A nanobody against Flavobacteriales arsenate reductase, swap by swap

A tyrosine stood out from a helix of arsenate reductase from Flavobacteriales, offering a binder both an aromatic ring to lean on and a hydroxyl for hydrogen bonding. The binder in this study was a nanobody of 115 residues. All structures here were modelled rather than measured, so every effect on binding should be read as a prediction.

Target sequence: MHYNQNELVLLYNSERAKDRKTLAYALTVTSKINRQDLNAVRLSDTMLVMMLDRLGMDCKSLLNKADPYYQTYIRGKEMEPGDWYSVVKHRPSLLRAPVALYRGKAIVCETPTDVYKIAGNPVVI

Starting nanobody: EVQLVESGGGLVQAGESLRLSCAASGSGFSEYPFGWYRQPPGKQREGVAAIPSDEGKWYAESVKGRFAISKANAKNTVYLQMNSLRPEDTAVYYCKVVVGEREYWGQGTQVTVSS

Here is the predicted structure of the unmutated complex.
């Protein structure tokens, strides 16, 4: 995944209406958006570690518990951090989404307008 | 499919106000989020304000407290009220609408603020 500190990165699931709405809101704020569809993205361990650190979350807590794969194969399991990274890299759509990253900060967008919170910080767009 | 026409630009003195208008064609105006952008001379286009299809608004830090974005659904128009204008606000101002994943831009309107 390409990463640029001067771009808003939005990891989103293109199959979810809420995520597409969040992308649309982000597009009204900046013409410089790095849109990463979780159904097609390739994530590295380095990117995952950085993202989790900025979110203040562990990997399991960033997984979408409503995902059928989570309910079938993940629920109830405990793993080492590297094993969690392997799970996510194999299936990035398992992540809670959207996630916005900008200028060293990250936020999980619970509602589409949450994307304004990261863009409304003292940042250059 | 969607056409946007900006108006209301001009030459003003520092400290004065202007109101920009963005008239949108087509159906579904109230459903779509809009944004205002500006391109200062010799610089890249930058976001200024955004108004979603639901509640909430976004403003760039450089314009907070001075600019206000609003929508008039009955008139299919988005406004940008610009108060306490500064020479640094000099730019071509553009309206943008996002429909699905598609971005539509207006032609732009020039705002020039003299000291």
């Amino acid at each position: 995944m390409h990463y640029n500190q001067n771009e808003l990165v939005l990891l989103y699931n293109s199959e979810r209406a809420k995520d597409r709405k969040t992308l649309a809101y982000a597009l009204t704020v900046t013409s410089k958006i790095n849109r990463q569809d979780l159904n097609a993205v390739r994530l590295s361990d380095t990117m995952l570690v950085m993202m989790l650190d900025r979110l203040g979350m562990d990997c399991k807590s960033l997984l979408n518990k409503a995902d059928p794969y989570y309910q079938t194969y993940i629920r109830g399991k405990e793993m080492e951090p590297g094993d969690w990274y392997s799970v996510v890299k194999h299936r990035p759509s398992l992540l809670r989404a959207p996630v916005a990253l900008y200028r060293g900060k990250a936020i999980v967008c619970e509602t589409p307008t949450d994307v304004y919170k990261i863009a409304g910080n003292p940042v250059v767009i | 499919e969607v056409q946007l026409v900006e108006s209301g630009g001009g030459l003003v003195q520092a400290g004065e106000s202007l109101r920009l208008s963005c008239a949108a064609s087509g159906s579904g105006f109230s459903e779509y989020p809009f944004g205002w952008y500006r391109q200062p001379p010799g610089k890249q286009r930058e976001g200024v304000a955004a108004i979603p299809s639901d509640e909430g608004k976004w403003y760039a830090e450089s314009v907070k407290g001075r600019f206000a974005i609003s929508k008039a659904n009955a008139k299919n128009t988005v406004y940008l009220q610009m108060n306490s204008l500064r020479p640094e606000d000099t730019a071509v101002y553009y309206c943008k609408v996002v429909v699905g994943e598609r971005e539509y831009w207006g032609q732009g309107t020039q705002v020039t603020v003299s000291s």

Residues are numbered sequentially along each chain, without an antibody numbering scheme. That tyrosine was the target's Tyr25, on a helix that also carried Lys21, Leu23, Ala24, Leu27, Thr28 and Val29. A loop with Thr30, Ser31 and Lys32 followed, and another helix contributed Thr113 and Tyr116. The nanobody met this surface with its three binding loops, CDR1, CDR2 and CDR3, and with framework residue Tyr37. Each mutant carried one swap and was compared with the working design, the best sequence up to that point, which at first was the starting nanobody.

The first mutant changed proline 52 to phenylalanine in CDR2, and predicted affinity fell sharply. Pro52 had nestled against the target's Tyr25, Thr113 and Tyr116. Phenylalanine still reached the tyrosines but traded Thr113 for Thr28. Nearby, the binder's Asp54 lost its packing and a hydrogen bond with Tyr25, and its Trp58 lost a hydrogen bond to the backbone of the target's Ala119. The large ring probably pushed its neighbours out of place.

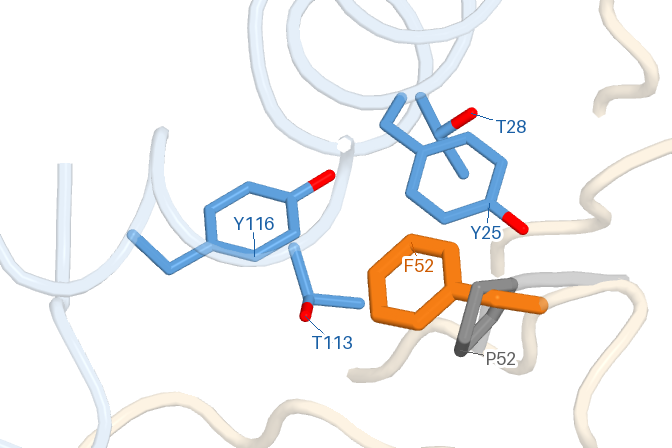
Proline 52 to phenylalanine, with the old side chain in gray, the new one in orange and the target's Tyr25, Thr28, Thr113 and Tyr116 in blue. Each close-up shows one of several predicted models, with close polar atoms joined by dashes; only those that persist from model to model count as bonds in the text.

Swapping glycine 35 to proline, at the end of CDR1, sent computed binding far down. Gly35 had only grazed the target's Thr28, and the mutant could not be placed reliably on the target. With so little contact to lose, a likely cause was the backbone, since proline restricts its angles and removes an amide hydrogen.

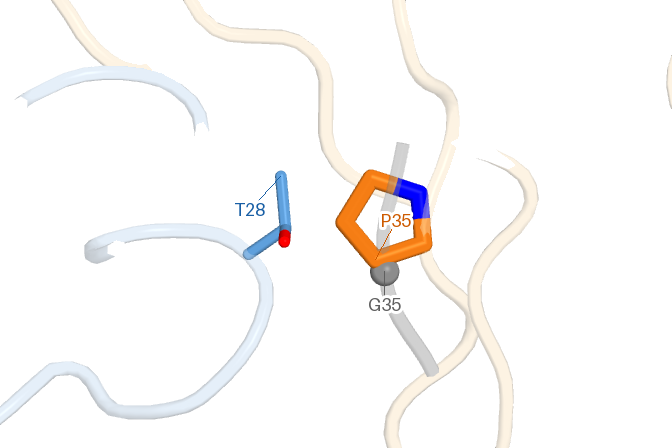
Glycine 35 to proline, beside the target's Thr28.

Next door, changing phenylalanine 34 to proline also brought a large fall in predicted affinity. Phe34 had made only glancing contact with the target's Thr28, and again no dependable complex emerged. A side chain here commonly supports the nanobody's own core, so the swap may have disturbed the shape of CDR1.

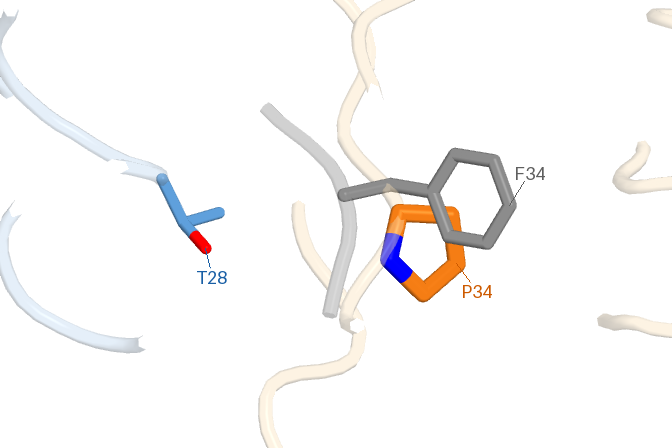
Phenylalanine 34 to proline, near the target's Thr28.

With the swap of glutamate 101 to valine in CDR3, computed binding stayed about level. Glu101 had rested against the target's Leu23, and valine did the same, while the binder's Asp54 added a backbone hydrogen bond to Tyr25. The carbon portion of glutamate apparently covered the leucine as well as a fully nonpolar side chain could. The starting nanobody remained the working design.

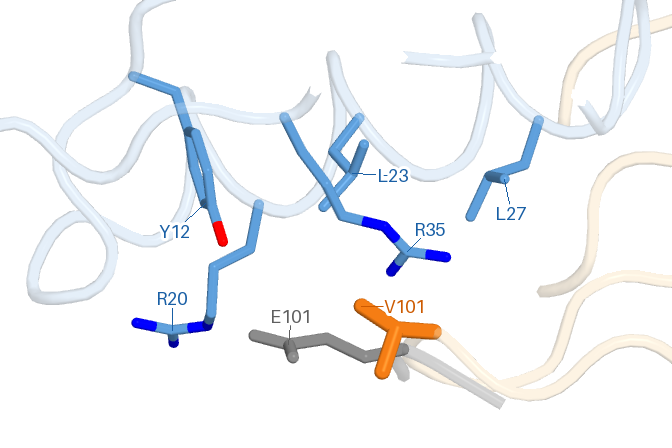
Glutamate 101 to valine, with the target's Tyr12, Arg20, Leu23, Leu27 and Arg35.

Predicted affinity dropped steeply on changing tryptophan 58 to lysine in CDR2. Trp58 had lain against the target's Val29, Tyr116 and Ala119 and hydrogen-bonded to the Ala119 backbone. The lysine mutant had no trustworthy binding position. A thin, charged chain was presumably a poor substitute for a broad ring on this largely nonpolar patch.

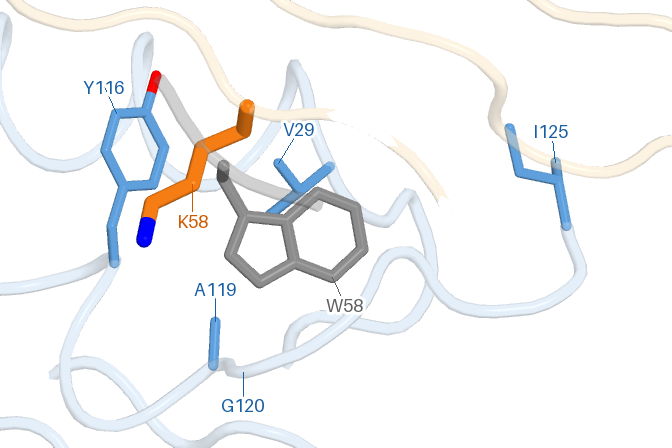
Tryptophan 58 to lysine, with target residues including Val29, Tyr116 and Ala119.

The next mutant changed lysine 96 to threonine at the base of CDR3, and predicted affinity rose. Lys96 had hydrogen-bonded to the backbone of the target's Leu27, whereas threonine merely brushed Thr28. The binder's Tyr37 also shifted a hydrogen bond from the backbone of Thr28 to that of Ser31. Burying a lysine's charge is costly, and the shorter, neutral residue may have spared that cost while letting Tyr37 settle against the target's loop. This mutant became the working design.

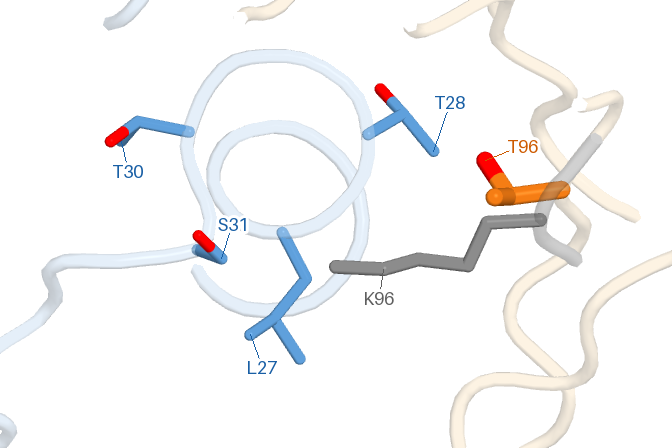
Lysine 96 to threonine, with the target's Leu27, Thr28, Thr30 and Ser31.

On that background, swapping proline 52 to valine left computed binding essentially unchanged. Valine kept contact with the target's Tyr25 but not with Thr113 or Tyr116. The binder's Ser53 and Asp54 lost hydrogen bonds to Tyr25, while its Ala50 picked up contact with Tyr116. These contacts did not readily explain an even result, though valine's closeness to proline in size may have helped. Proline was retained.

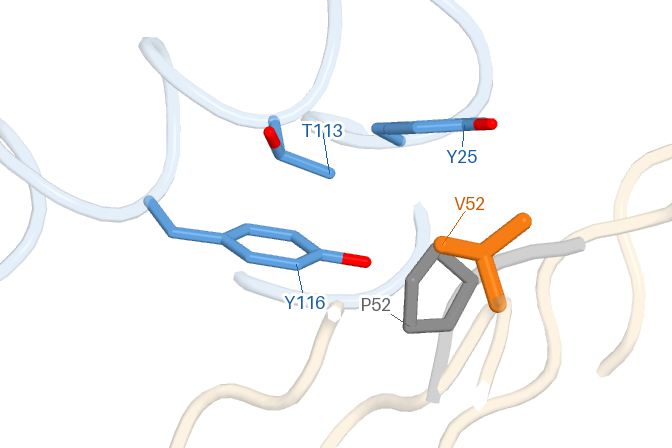
Proline 52 to valine, with the target's Tyr25, Thr113 and Tyr116.

Computed binding went up with the swap of serine 53 to valine in CDR2. Ser53 had hydrogen-bonded to the target's Tyr25 through its backbone and its side chain, and valine kept only the backbone bond. No new contact accounted for the gain. The serine hydroxyl may have been equally well satisfied by water, and a branched, neutral side chain may have steadied the loop. The working design now carried Thr96 and Val53.

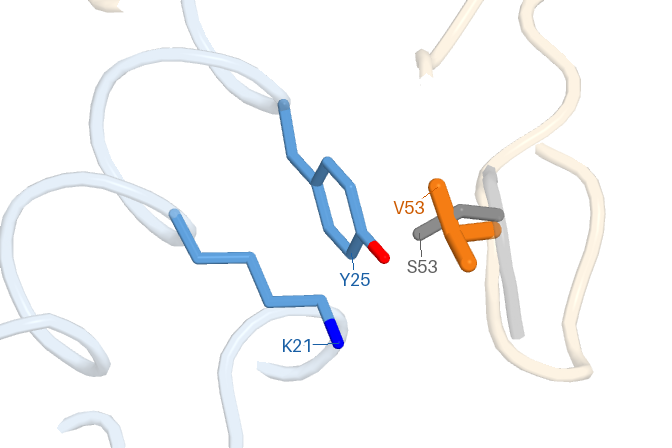
Serine 53 to valine, with the target's Lys21 and Tyr25.

Changing valine 98 to methionine in CDR3 lowered predicted affinity. Val98 had sat against the target's Ala24 and Leu27, and methionine reached Thr28 as well. However, the binder's Pro33 came away from Ala24, and its Glu101 lost both its contact with Leu23 and a hydrogen bond it had by then formed with Tyr12. The longer side chain seemed to win its own contact at its neighbours' expense, and valine stayed.

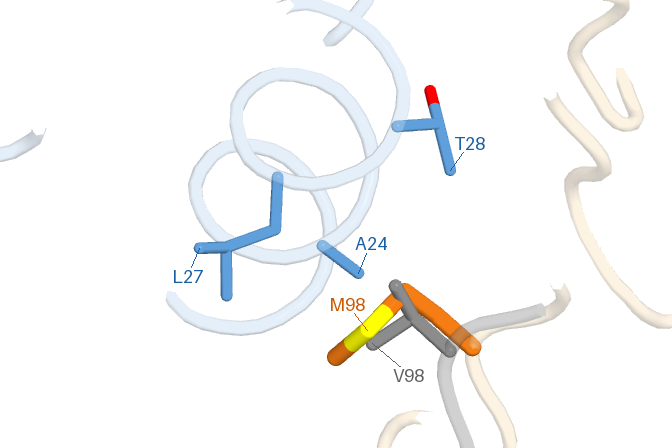
Valine 98 to methionine, with the target's Ala24, Leu27 and Thr28.

When the swap was tryptophan 58 to leucine, computed binding went down a long way. The modelling could not settle on a complex. Leucine is nonpolar, but it has neither the breadth to span the target's Val29, Tyr116 and Ala119 nor a ring NH to offer the Ala119 backbone. Hydrophobic character alone appeared insufficient.

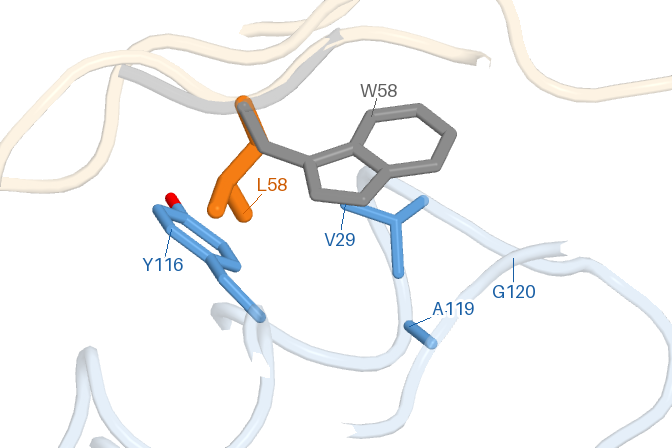
Tryptophan 58 to leucine, laid onto the earlier design's pose, with the target's Val29, Tyr116, Ala119 and Gly120.

Changing tryptophan 58 to arginine likewise cut predicted affinity heavily. Here too the nanobody's placement was uncertain. Arginine has a flat end and can donate hydrogen bonds, but it would bring a charge to the patch around the target's Val29 and Tyr116. Together with lysine and leucine, it suggested that this spot needed tryptophan's combination of a wide, neutral surface and a hydrogen bond donor.

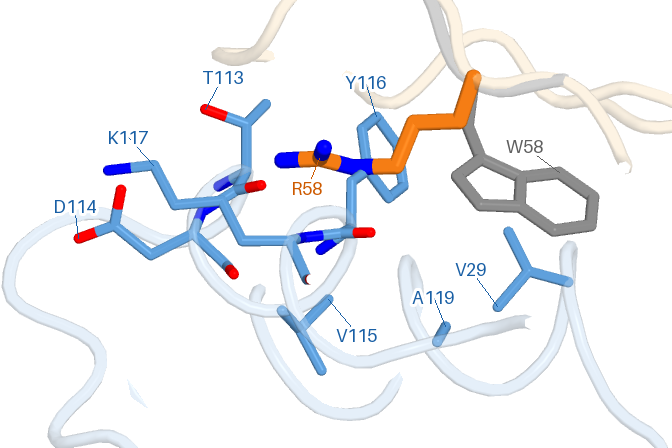
Tryptophan 58 to arginine, laid onto the earlier design's pose, with target residues including Val29, Tyr116, Lys117 and Ala119.

The swap of proline 33 to arginine in CDR1 produced a large drop in computed binding. Pro33 had fitted against the target's Ala24, Tyr25 and Thr28, and the mutant yielded no credible arrangement. There was probably little room for arginine so close to the helix, and the target's nearby Arg20 and Lys21 may have repelled it.

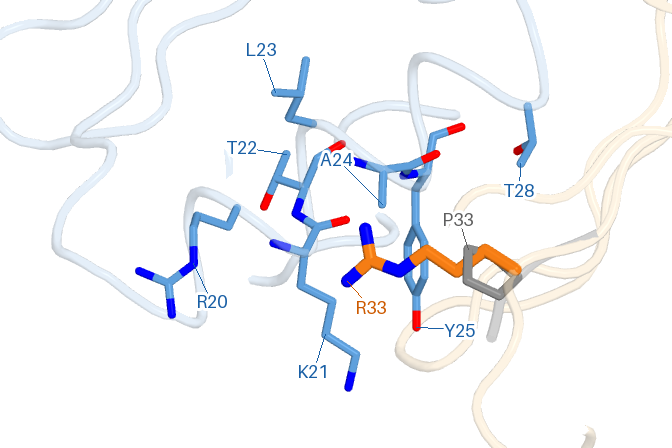
Proline 33 to arginine, laid onto the earlier design's pose, with target residues including Arg20, Lys21, Ala24, Tyr25 and Thr28.

After the change of alanine 50 to leucine in CDR2, predicted affinity fell markedly. The methyl group of Ala50 had touched the target's Thr28, whereas the leucine mutant could not be positioned with any certainty. Alanine likely filled the available space already, so extra bulk would have held the proteins apart.

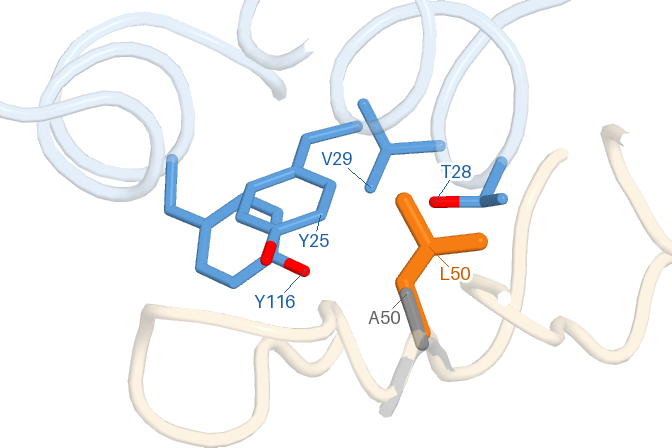
Alanine 50 to leucine, laid onto the earlier design's pose, with the target's Tyr25, Thr28, Val29 and Tyr116.

Another mutant changed proline 52 to isoleucine, and computed binding went down sharply. Isoleucine touched the target's Tyr25 and Tyr116 but not Thr113. The binder's Val53 and Asp54 lost their backbone hydrogen bonds to Tyr25, and Asp54 lost its salt bridge with Lys21. New contacts from the binder's Glu55, Lys57 and Tyr59 to Val123 and Ile125, at the target's tail, did not compensate. Since valine had been tolerated and phenylalanine had not, the limit here seemed to be size.

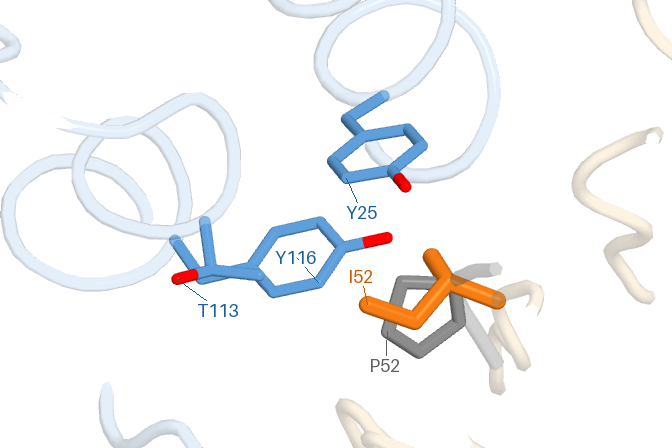
Proline 52 to isoleucine, with the target's Tyr25, Thr113 and Tyr116.

Swapping glutamate 55 to aspartate in CDR2 made no appreciable difference to predicted affinity. Each residue only skimmed the target's Thr113 and carried the same charge, so shortening the side chain presumably altered little. Glutamate was kept.

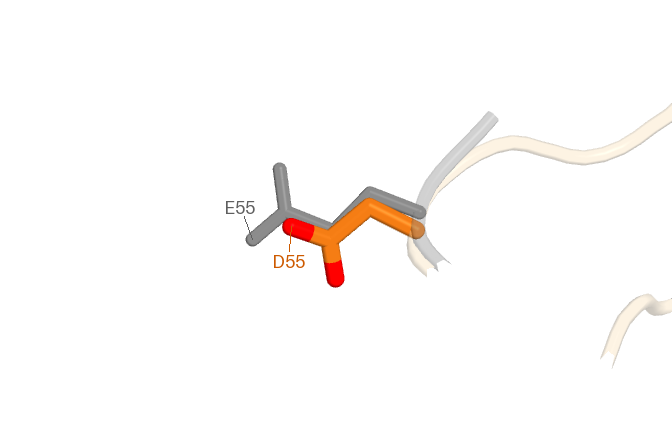
Glutamate 55 to aspartate, with no target residue close enough to be drawn.

With the change of valine 53 to arginine, computed binding went down. The backbone hydrogen bond to the target's Tyr25 survived, but arginine placed a positive charge near the target's Lys21. Repulsion was the likely cause, as the neutral serine and valine had faced no such conflict. Valine remained in place.

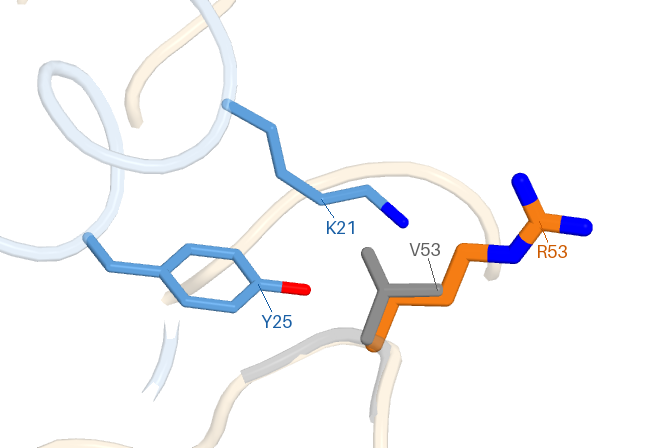
Valine 53 to arginine, with the target's Lys21 and Tyr25.

The best design overall combined lysine 96 to threonine with serine 53 to valine. Its predicted affinity was far above that of the starting nanobody, and its interface was modelled with confidence.

Final nanobody: EVQLVESGGGLVQAGESLRLSCAASGSGFSEYPFGWYRQPPGKQREGVAAIPVDEGKWYAESVKGRFAISKANAKNTVYLQMNSLRPEDTAVYYCTVVVGEREYWGQGTQVTVSS

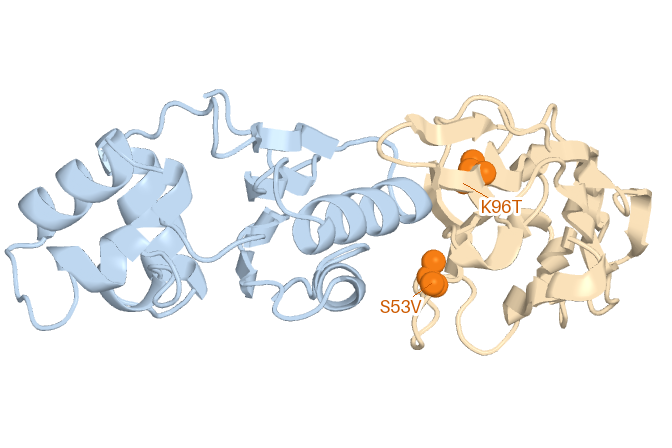
The whole final complex, with the target in pale blue, the binder in pale orange and the changed side chains, Val53 and Thr96, as orange spheres.

The predictions favored a binder with compact side chains against the target's Tyr25 helix: Pro33, Ala50, Pro52 or a similarly sized valine, and Val98. They favored tryptophan at position 58, covering the target's Val29, Tyr116 and Ala119, and small, neutral residues at positions 53 and 96, even at the price of a hydrogen bond. In the final model, the binder's Asp54 paired with Lys21 and bonded to Tyr25, while its Tyr37 gripped the backbone of Leu27, Thr30 and Ser31. Around the rim, the binder's Gln44 met Lys32, Glu103 rested on Leu27, and Glu101 reached Tyr12, Leu23 and Arg35, although valine at 101 had done about as well in the starting design. The changes to avoid, by these predictions, were added bulk at binder positions 33, 50, 52 and 98, proline at 34 or 35, loss of Trp58, and positive charge near the target's Lys21.